Fitting a minibinder to a MarR family regulator

A lone tyrosine sits in a loop of our target, a MarR family transcriptional regulator from Oscillospiraceae. It is the only aromatic residue in a mostly helical site that mixes leucines and alanines with polar side chains.

The target: MERDAPSRADWSRDDTVSRISRTRAAANAFLQARLARLGLGGLATSHGEILTALLARGEMQMGQLAGCIGRDPSTATALVKKLAALGYLQTRPAPHSRRAVLVSLTPQGRALEEAFSSISQQLQESYRAGIDEGELAVFRRVLSQIEENLRRATEEE

The starting design, an 84-residue minibinder: DAFEAFLAKLPGLSEETRAIFRGMRNSQENYFQKTEQRLDEEARKSSDPEEVKEAYKRFERVKRAWLDFLLKLMARAAKAQEKQ

In silico complex, binder last:
């Protein structure tokens, strides 16, 4: 039997986007609780993205860093400023441009990245409980398709 | 080992948290070893003994600051877990 087109009642019961939002919130709450237990309650997961990018690629310009983490330049600058003020990053002028700033990890920043990496691994281990890897692979593929469909629909406006 | 002695004195830390701190220490010690090797190489090339002396002093200050940071972070973590 073929499925009918969704009715108004069926549409109002689709909670896909709400489920994605609640899942992201649960993941963030998990990570924040772990950060707090390490005495790092003033930091967010977006700070971890900065640290991981710098560890992987080394010293880079602020604009390159914003691109690596998929954030606008003002957001990346704010994240860098907080981490630098806490001693996790250092900045210096680029040698060939008076406006370009180079960003790199301090020893404290390298250590902090290790803590973020450990907490991220704990999150991944926790959410796999009761989920087969094949199921997770299908889920990721579906999420990616939904994301692309919405991005394409937005750009076609 | 002073790090392990200090860590052992902190009450209330979970073994999971202790493992994280050990990982942080071990990872940074490997980085410091590589940094020292680079400084030794530059010192062999240098003809300026005061520049070499200052570079090693900066490195020692960096290592001391890192240890102080780690010890303070471990103490903060112990306080945070004590409240739970």
């Amino acid at each position: 039997m073929e499925r009918d087109a969704p009715s108004r009642a069926d549409w109002s019961r689709d909670d896909t986007v709400s489920r994605i939002s609640r899942t992201r919130a649960a993941a963030n709450a998990f990570l924040q609780a772990r950060l707090a237990r390490l005495g790092l309650g003033g930091l967010a997961t977006s700070h971890g993205e900065i640290l991981t990018a710098l560890l992987a690629r080394g010293e880079m310009q602020m604009g390159q860093l914003a691109g690596c983490i998929g954030r606008d330049p003002s957001t990346a600058t704010a994240l860098v400023k907080k981490l630098a003020a806490l001693g996790y990053l250092q900045t210096r002028p680029a040698p060939h441009s008076r406006r370009a700033v180079l960003v790199s990890l301090t020893p404290q920043g390298r250590a902090l990245e290790e803590a973020f990496s450990s907490i991220s691994q704990q999150l991944q281990e926790s959410y796999r409980a009761g989920i087969d890897e094949g199921e997770l692979a299908v889920f990721r593929r579906v999420l990616s398709q939904i994301e692309e469909n919405l991005r394409r629909a937005t750009e076609e406006e | 080992d002073a790090f392990e002695a200090f860590l052992a004195k902190l009450p209330g830390l979970s073994e999971e948290t202790r493992a994280i701190f050990r990982g942080m220490r071990n990872s940074q010690e490997n980085y410091f070893q590589k940094t020292e090797q680079r400084l030794d190489e530059e010192a062999r090339k240098s003809s300026d003994p005061e520049e070499v002396k200052e570079a090693y002093k900066r490195f020692e200050r960096v290592k001391r600051a890192w240890l102080d940071f780690l010890l303070k972070l471990m103490a903060r973590a112990a306080k945070a877990q004590e409240k739970q």

The binder meets the site with two helices. Its second helix touches the target's Leu38 and residues from Pro107 to Gln122. Its third reaches Pro107, Gln108, that tyrosine (Tyr88) and the stretch from Arg37 to Leu40. Every edit is made in the binder, and each variant is compared with the best design so far, the parent. All structures and changes in binding here are predictions, with nothing measured.

The first variant changes arginine 76 to histidine and ranks lower than the parent. On the third helix, the arginine hydrogen-bonds to the backbone of the target's Gly39, which the shorter histidine only grazes, so reach probably matters. The binder's Gln28 and Phe32 also lose contact with the target's Pro107.

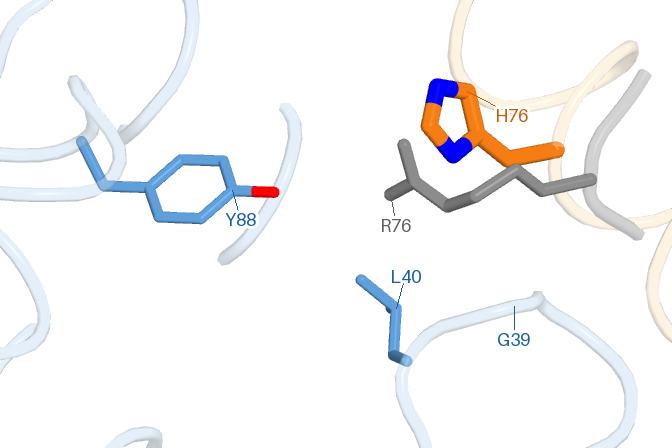
Arginine 76 to histidine near the target's Gly39, Leu40 and Tyr88, with the old side chain gray, the new one orange and target residues blue. The close-ups each come from a single predicted structure, whose polar contacts are dashed; the discussion ignores those that don't recur across predictions.

Methionine 24 to isoleucine, together with phenylalanine 32 to isoleucine, scores far below the parent. In the second helix, the methionine lies against the target's Ala111, Glu114 and Ala115, and the phenylalanine against Pro107. Stiff, branched isoleucines may fit these surfaces poorly, but the variant has no reliable docked structure to show which edit matters.

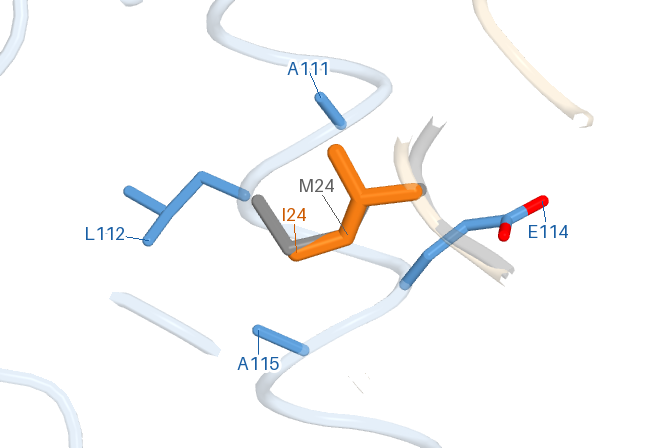
Methionine 24 to isoleucine, with the target's Ala111, Leu112, Glu114 and Ala115.

Changing glutamate 16 to leucine is expected to hurt. This second-helix glutamate both touches and hydrogen-bonds to the target's Gln122. Leucine keeps the touch without the bond and puts a greasy group beside a polar amide, which may be a poor match.

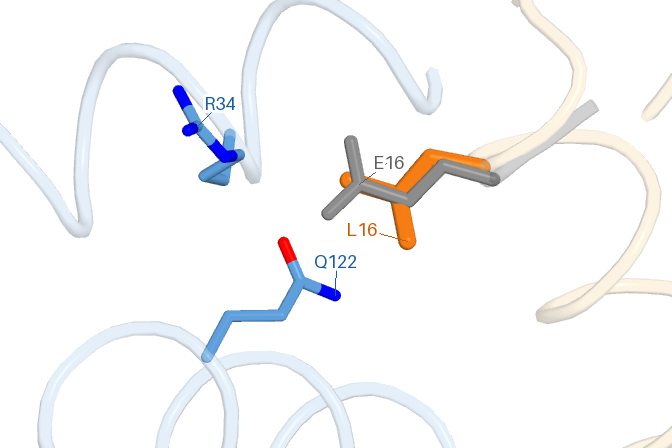
Glutamate 16 to leucine, near the target's Arg34 and Gln122.

With phenylalanine 69 to alanine and arginine 76 to tyrosine, the design ranks far lower. The edits remove a third-helix ring that rests on the target's Tyr88 and Gln108, along with the arginine that bonds to Gly39. Either loss could matter, and the binder's placement becomes too uncertain to trace new contacts.

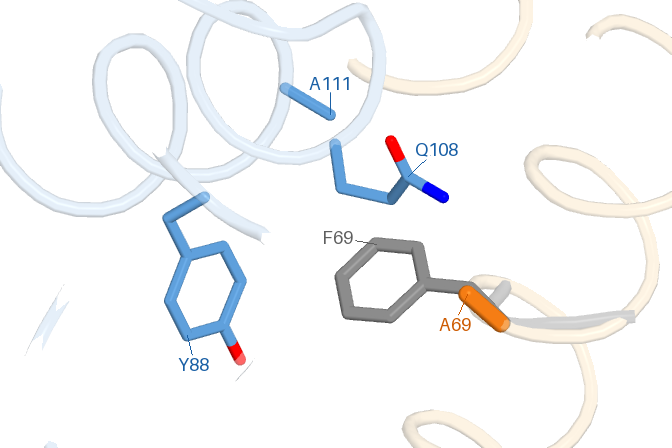
Phenylalanine 69 to alanine, laid onto the earlier design's pose, with the target's Tyr88, Gln108 and Ala111.

Next come phenylalanine 69 to threonine and leucine 73 to glutamine, a pair that scores far below the parent. The leucine, one turn past the phenylalanine, normally meets the target's Leu40. No dependable binding arrangement emerges, perhaps because two neighboring hydrophobic contacts turn polar at once.

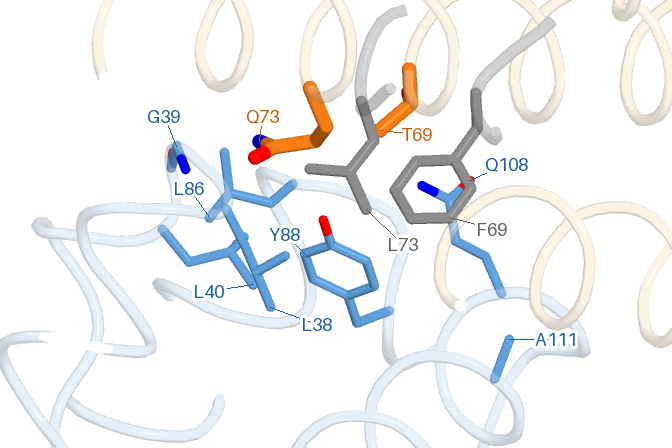
Phenylalanine 69 to threonine and leucine 73 to glutamine, with target residues including Leu38, Leu40 and Tyr88.

Aspartate 68 to alanine leaves the ranking about where it was. Neither side chain makes lasting contact with the target, so this third-helix charge seems dispensable.

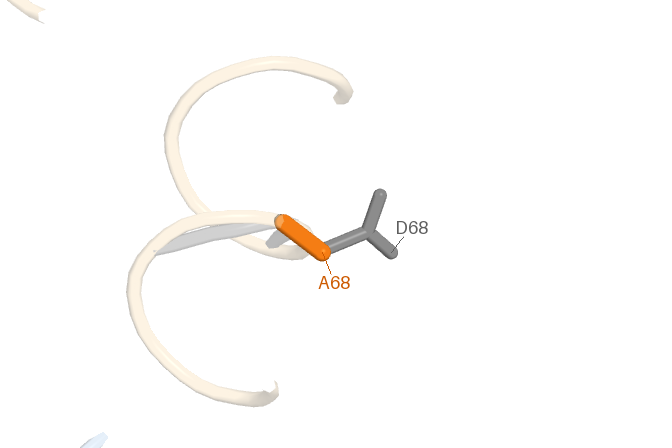
Aspartate 68 to alanine, with no target residue close enough to draw.

Phenylalanine 69 to tryptophan ranks far higher and becomes the parent. Tryptophan keeps the contacts with the target's Tyr88 and Gln108, extends to Ala111, and adds a hydrogen bond to Tyr88. Its double ring offers more surface, plus an NH donor that phenylalanine lacks, and the two together plausibly explain the gain.

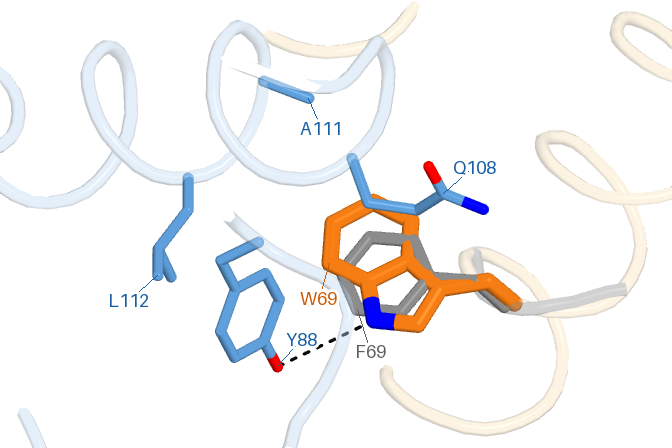
Phenylalanine 69 to tryptophan, among the target's Tyr88, Gln108, Ala111 and Leu112.

On this new parent, alanine 65 to isoleucine scores about level. Both residues only brush the target's Gln108 from the third helix, so the extra bulk apparently finds nothing to fill.

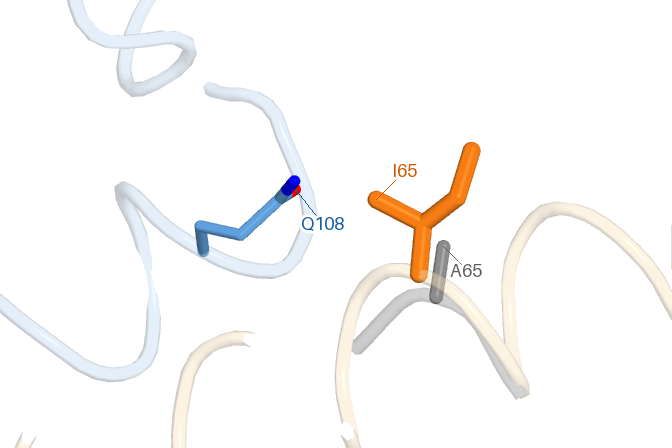
Alanine 65 to isoleucine, beside the target's Gln108.

Glycine 23 to asparagine, combined with tryptophan 69 to tyrosine, is expected to hurt. On the second helix, asparagine settles against the target's Glu114, which glycine hardly reaches. Tyrosine still hydrogen-bonds to the target's Tyr88 and touches Gln108, but loses Ala111. That suggests tryptophan's breadth counts as well as its bond, though the asparagine may contribute to the drop.

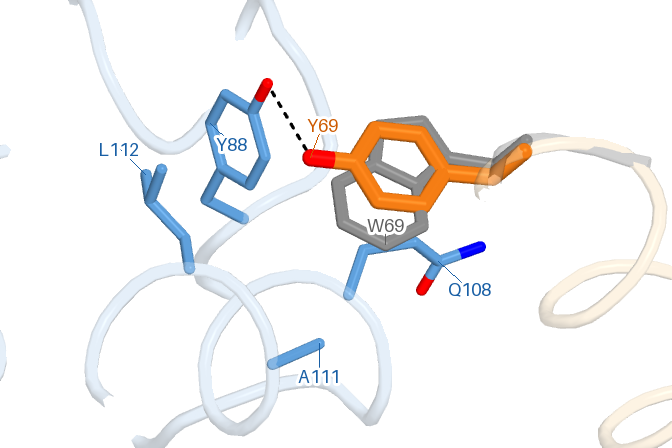
Tryptophan 69 to tyrosine, with the target's Tyr88, Gln108, Ala111 and Leu112.

A variant carrying glutamate 16 to methionine and leucine 73 to tyrosine ranks far lower. Methionine touches the target's Gln122 without bonding to it. Tyrosine stays on the target's Leu40 and trades contact with Gly39 for a hydrogen bond to the Leu38 backbone. Meanwhile the binder's Trp69 and Arg76 lose their hydrogen bonds and its Phe32 leaves Pro107, although its Ser27 gains contact with Glu114. The bulky ring may be unsettling its neighbors, but its effect cannot be separated from the methionine's.

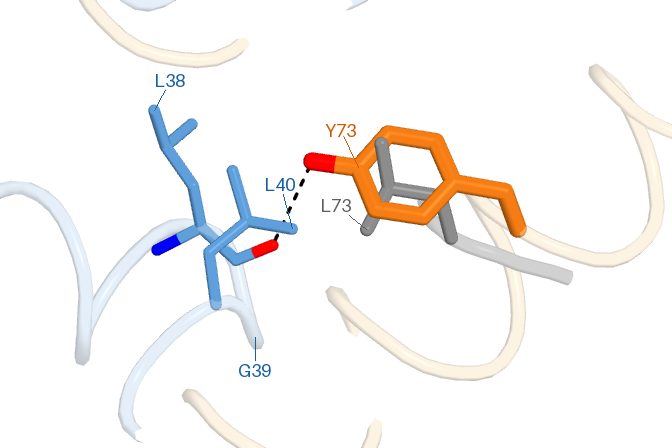
Leucine 73 to tyrosine, beside the target's Leu38, Gly39 and Leu40.

Glutamate 16 to glutamine plus methionine 24 to lysine scores far below the parent. Glutamine has no stable hold on the target. Lysine forms a salt bridge with the target's Glu114 and a hydrogen bond to the Ala111 backbone, but methionine's snug fit is gone, and the binder's Ile20 comes away from Ala115 and Ser118. The new polar bonds, even with a little added contact on the third helix, probably fail to repay the lost hydrophobic packing.

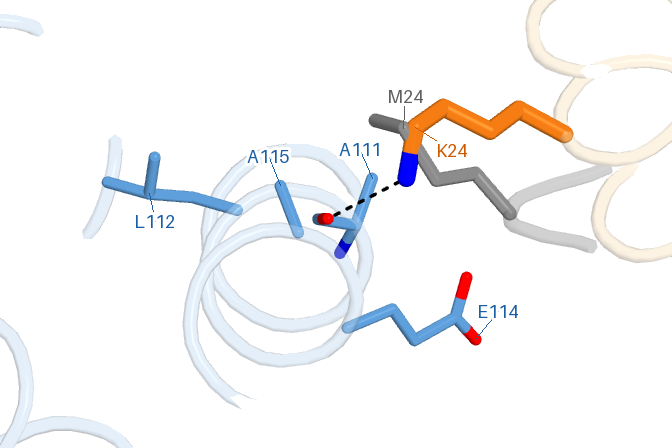
Methionine 24 to lysine, with the target's Ala111, Leu112, Glu114 and Ala115.

Glutamate 16 to histidine with tryptophan 69 to serine is expected to hurt badly. No trustworthy complex is predicted. Serine is much too small to span the target's Tyr88, Gln108 and Ala111, making it the likelier cause, though the glutamate's bond to Gln122 is given up too.

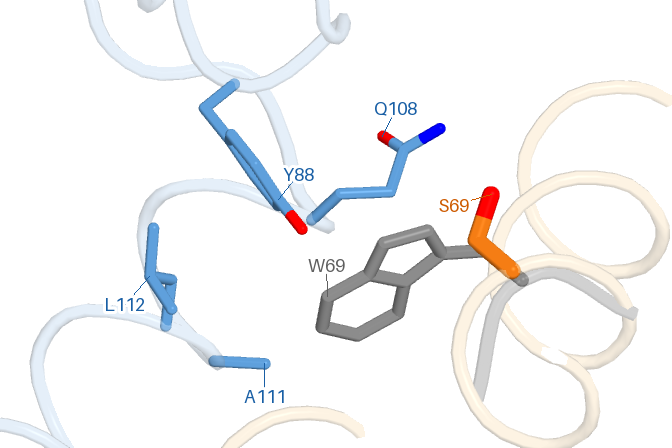
Tryptophan 69 to serine, near the target's Tyr88, Gln108, Ala111 and Leu112.

Pairing phenylalanine 21 to leucine with alanine 77 to serine gives a design that ranks lower. These positions approach the target's Leu38 from the second and third helices. Leucine sits against it more firmly than this parent's phenylalanine, while serine keeps alanine's contact and bonds to the backbone of the target's Arg37. The binder's Glu16 gains a salt bridge to Arg37 as well. However, its Gln81 loses a bond to that backbone, Trp69 loses its bond to Tyr88, and Leu73 slips off Gly39. Those losses may outweigh the gains.

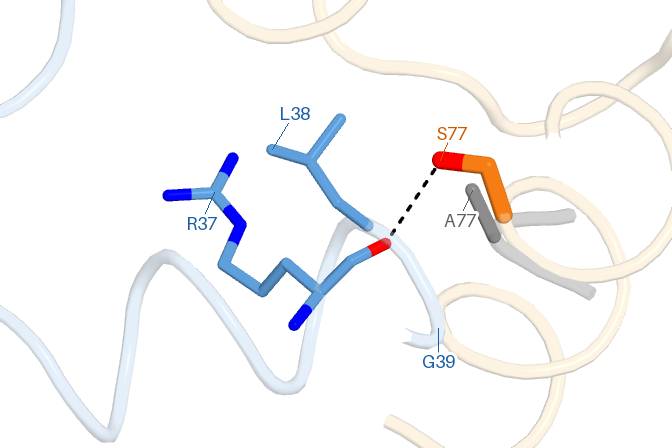
Alanine 77 to serine, next to the target's Arg37, Leu38 and Gly39.

Glutamate 16 to serine makes little difference to the ranking. Serine scarcely reaches the target's Gln122, so the glutamate's hydrogen bond appears optional. The earlier drop with leucine may therefore reflect its greasy bulk more than the missing bond.

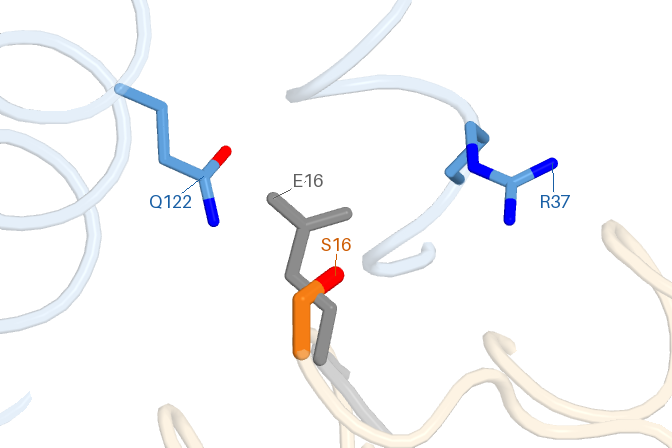
Glutamate 16 to serine, with the target's Arg37 and Gln122.

Tryptophan 66 to phenylalanine and alanine 80 to tyrosine together score above the parent, and both third-helix edits are kept. Phenylalanine covers the target's Pro107, Gln108 and Ala111 as tryptophan did, though without its hydrogen bond to the Pro107 backbone. Tyrosine lies against the target's Ala36 and Arg37, which alanine only skims, and the binder's Phe21 and Ser27 pick up contact with Leu38 and Glu114, respectively. A flat ring suits an arginine's long side chain and may be the source of the gain, but neither edit is tested alone.

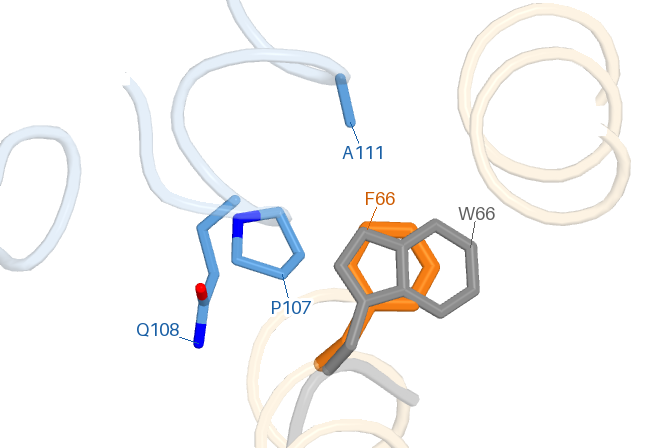
Tryptophan 66 to phenylalanine, with the target's Pro107, Gln108 and Ala111.

Serine 27 to asparagine ranks about even with the updated parent. The second-helix serine rests on the target's Glu114, while asparagine makes only a glancing contact, suggesting that little depends on it.

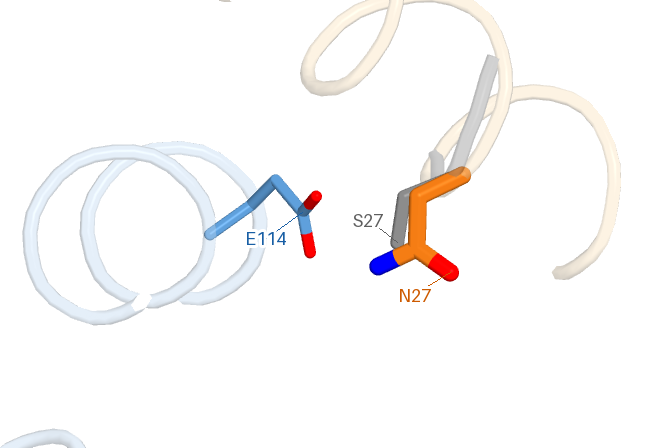
Serine 27 to asparagine, beside the target's Glu114.

The best design overall carries three edits: tryptophan 66 to phenylalanine, phenylalanine 69 to tryptophan and alanine 80 to tyrosine. It ranks far higher than the start, and its interface is predicted with confidence.

The final sequence: DAFEAFLAKLPGLSEETRAIFRGMRNSQENYFQKTEQRLDEEARKSSDPEEVKEAYKRFERVKRAFLDWLLKLMARAAKYQEKQ

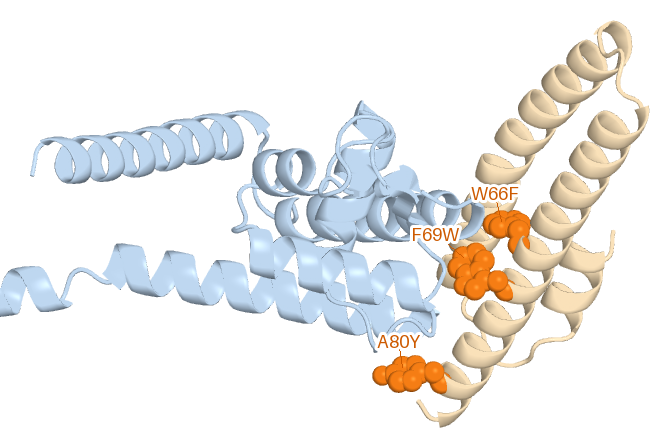
The whole final complex, with the target pale blue, the binder pale orange and side chains that differ from the start as orange spheres.

For this target, the predictions most clearly favor tryptophan at binder position 69, broad enough to cover the target's Tyr88, Gln108 and Ala111 while hydrogen-bonding to Tyr88. They also favor, as a pair, phenylalanine at 66 over Pro107 and tyrosine at 80 against Ala36 and Arg37. Position 76 does better with arginine's reach to the Gly39 backbone than with histidine. Methionine at 24 over the target's Ala111 and Ala115, leucine at 73 on Leu40, and the nonpolar Ile20, Phe21 and Ala77 around Leu38 look worth keeping, though Ile20 is untested and the others change only in pairs. Binder positions 27, 65 and 68 tolerate the edits tried.

The predictions argue against small residues at 69, against leucine at 16, where glutamate or serine will do, and against trading hydrophobic packing for a new salt bridge or hydrogen bond that comes at the cost of existing contacts.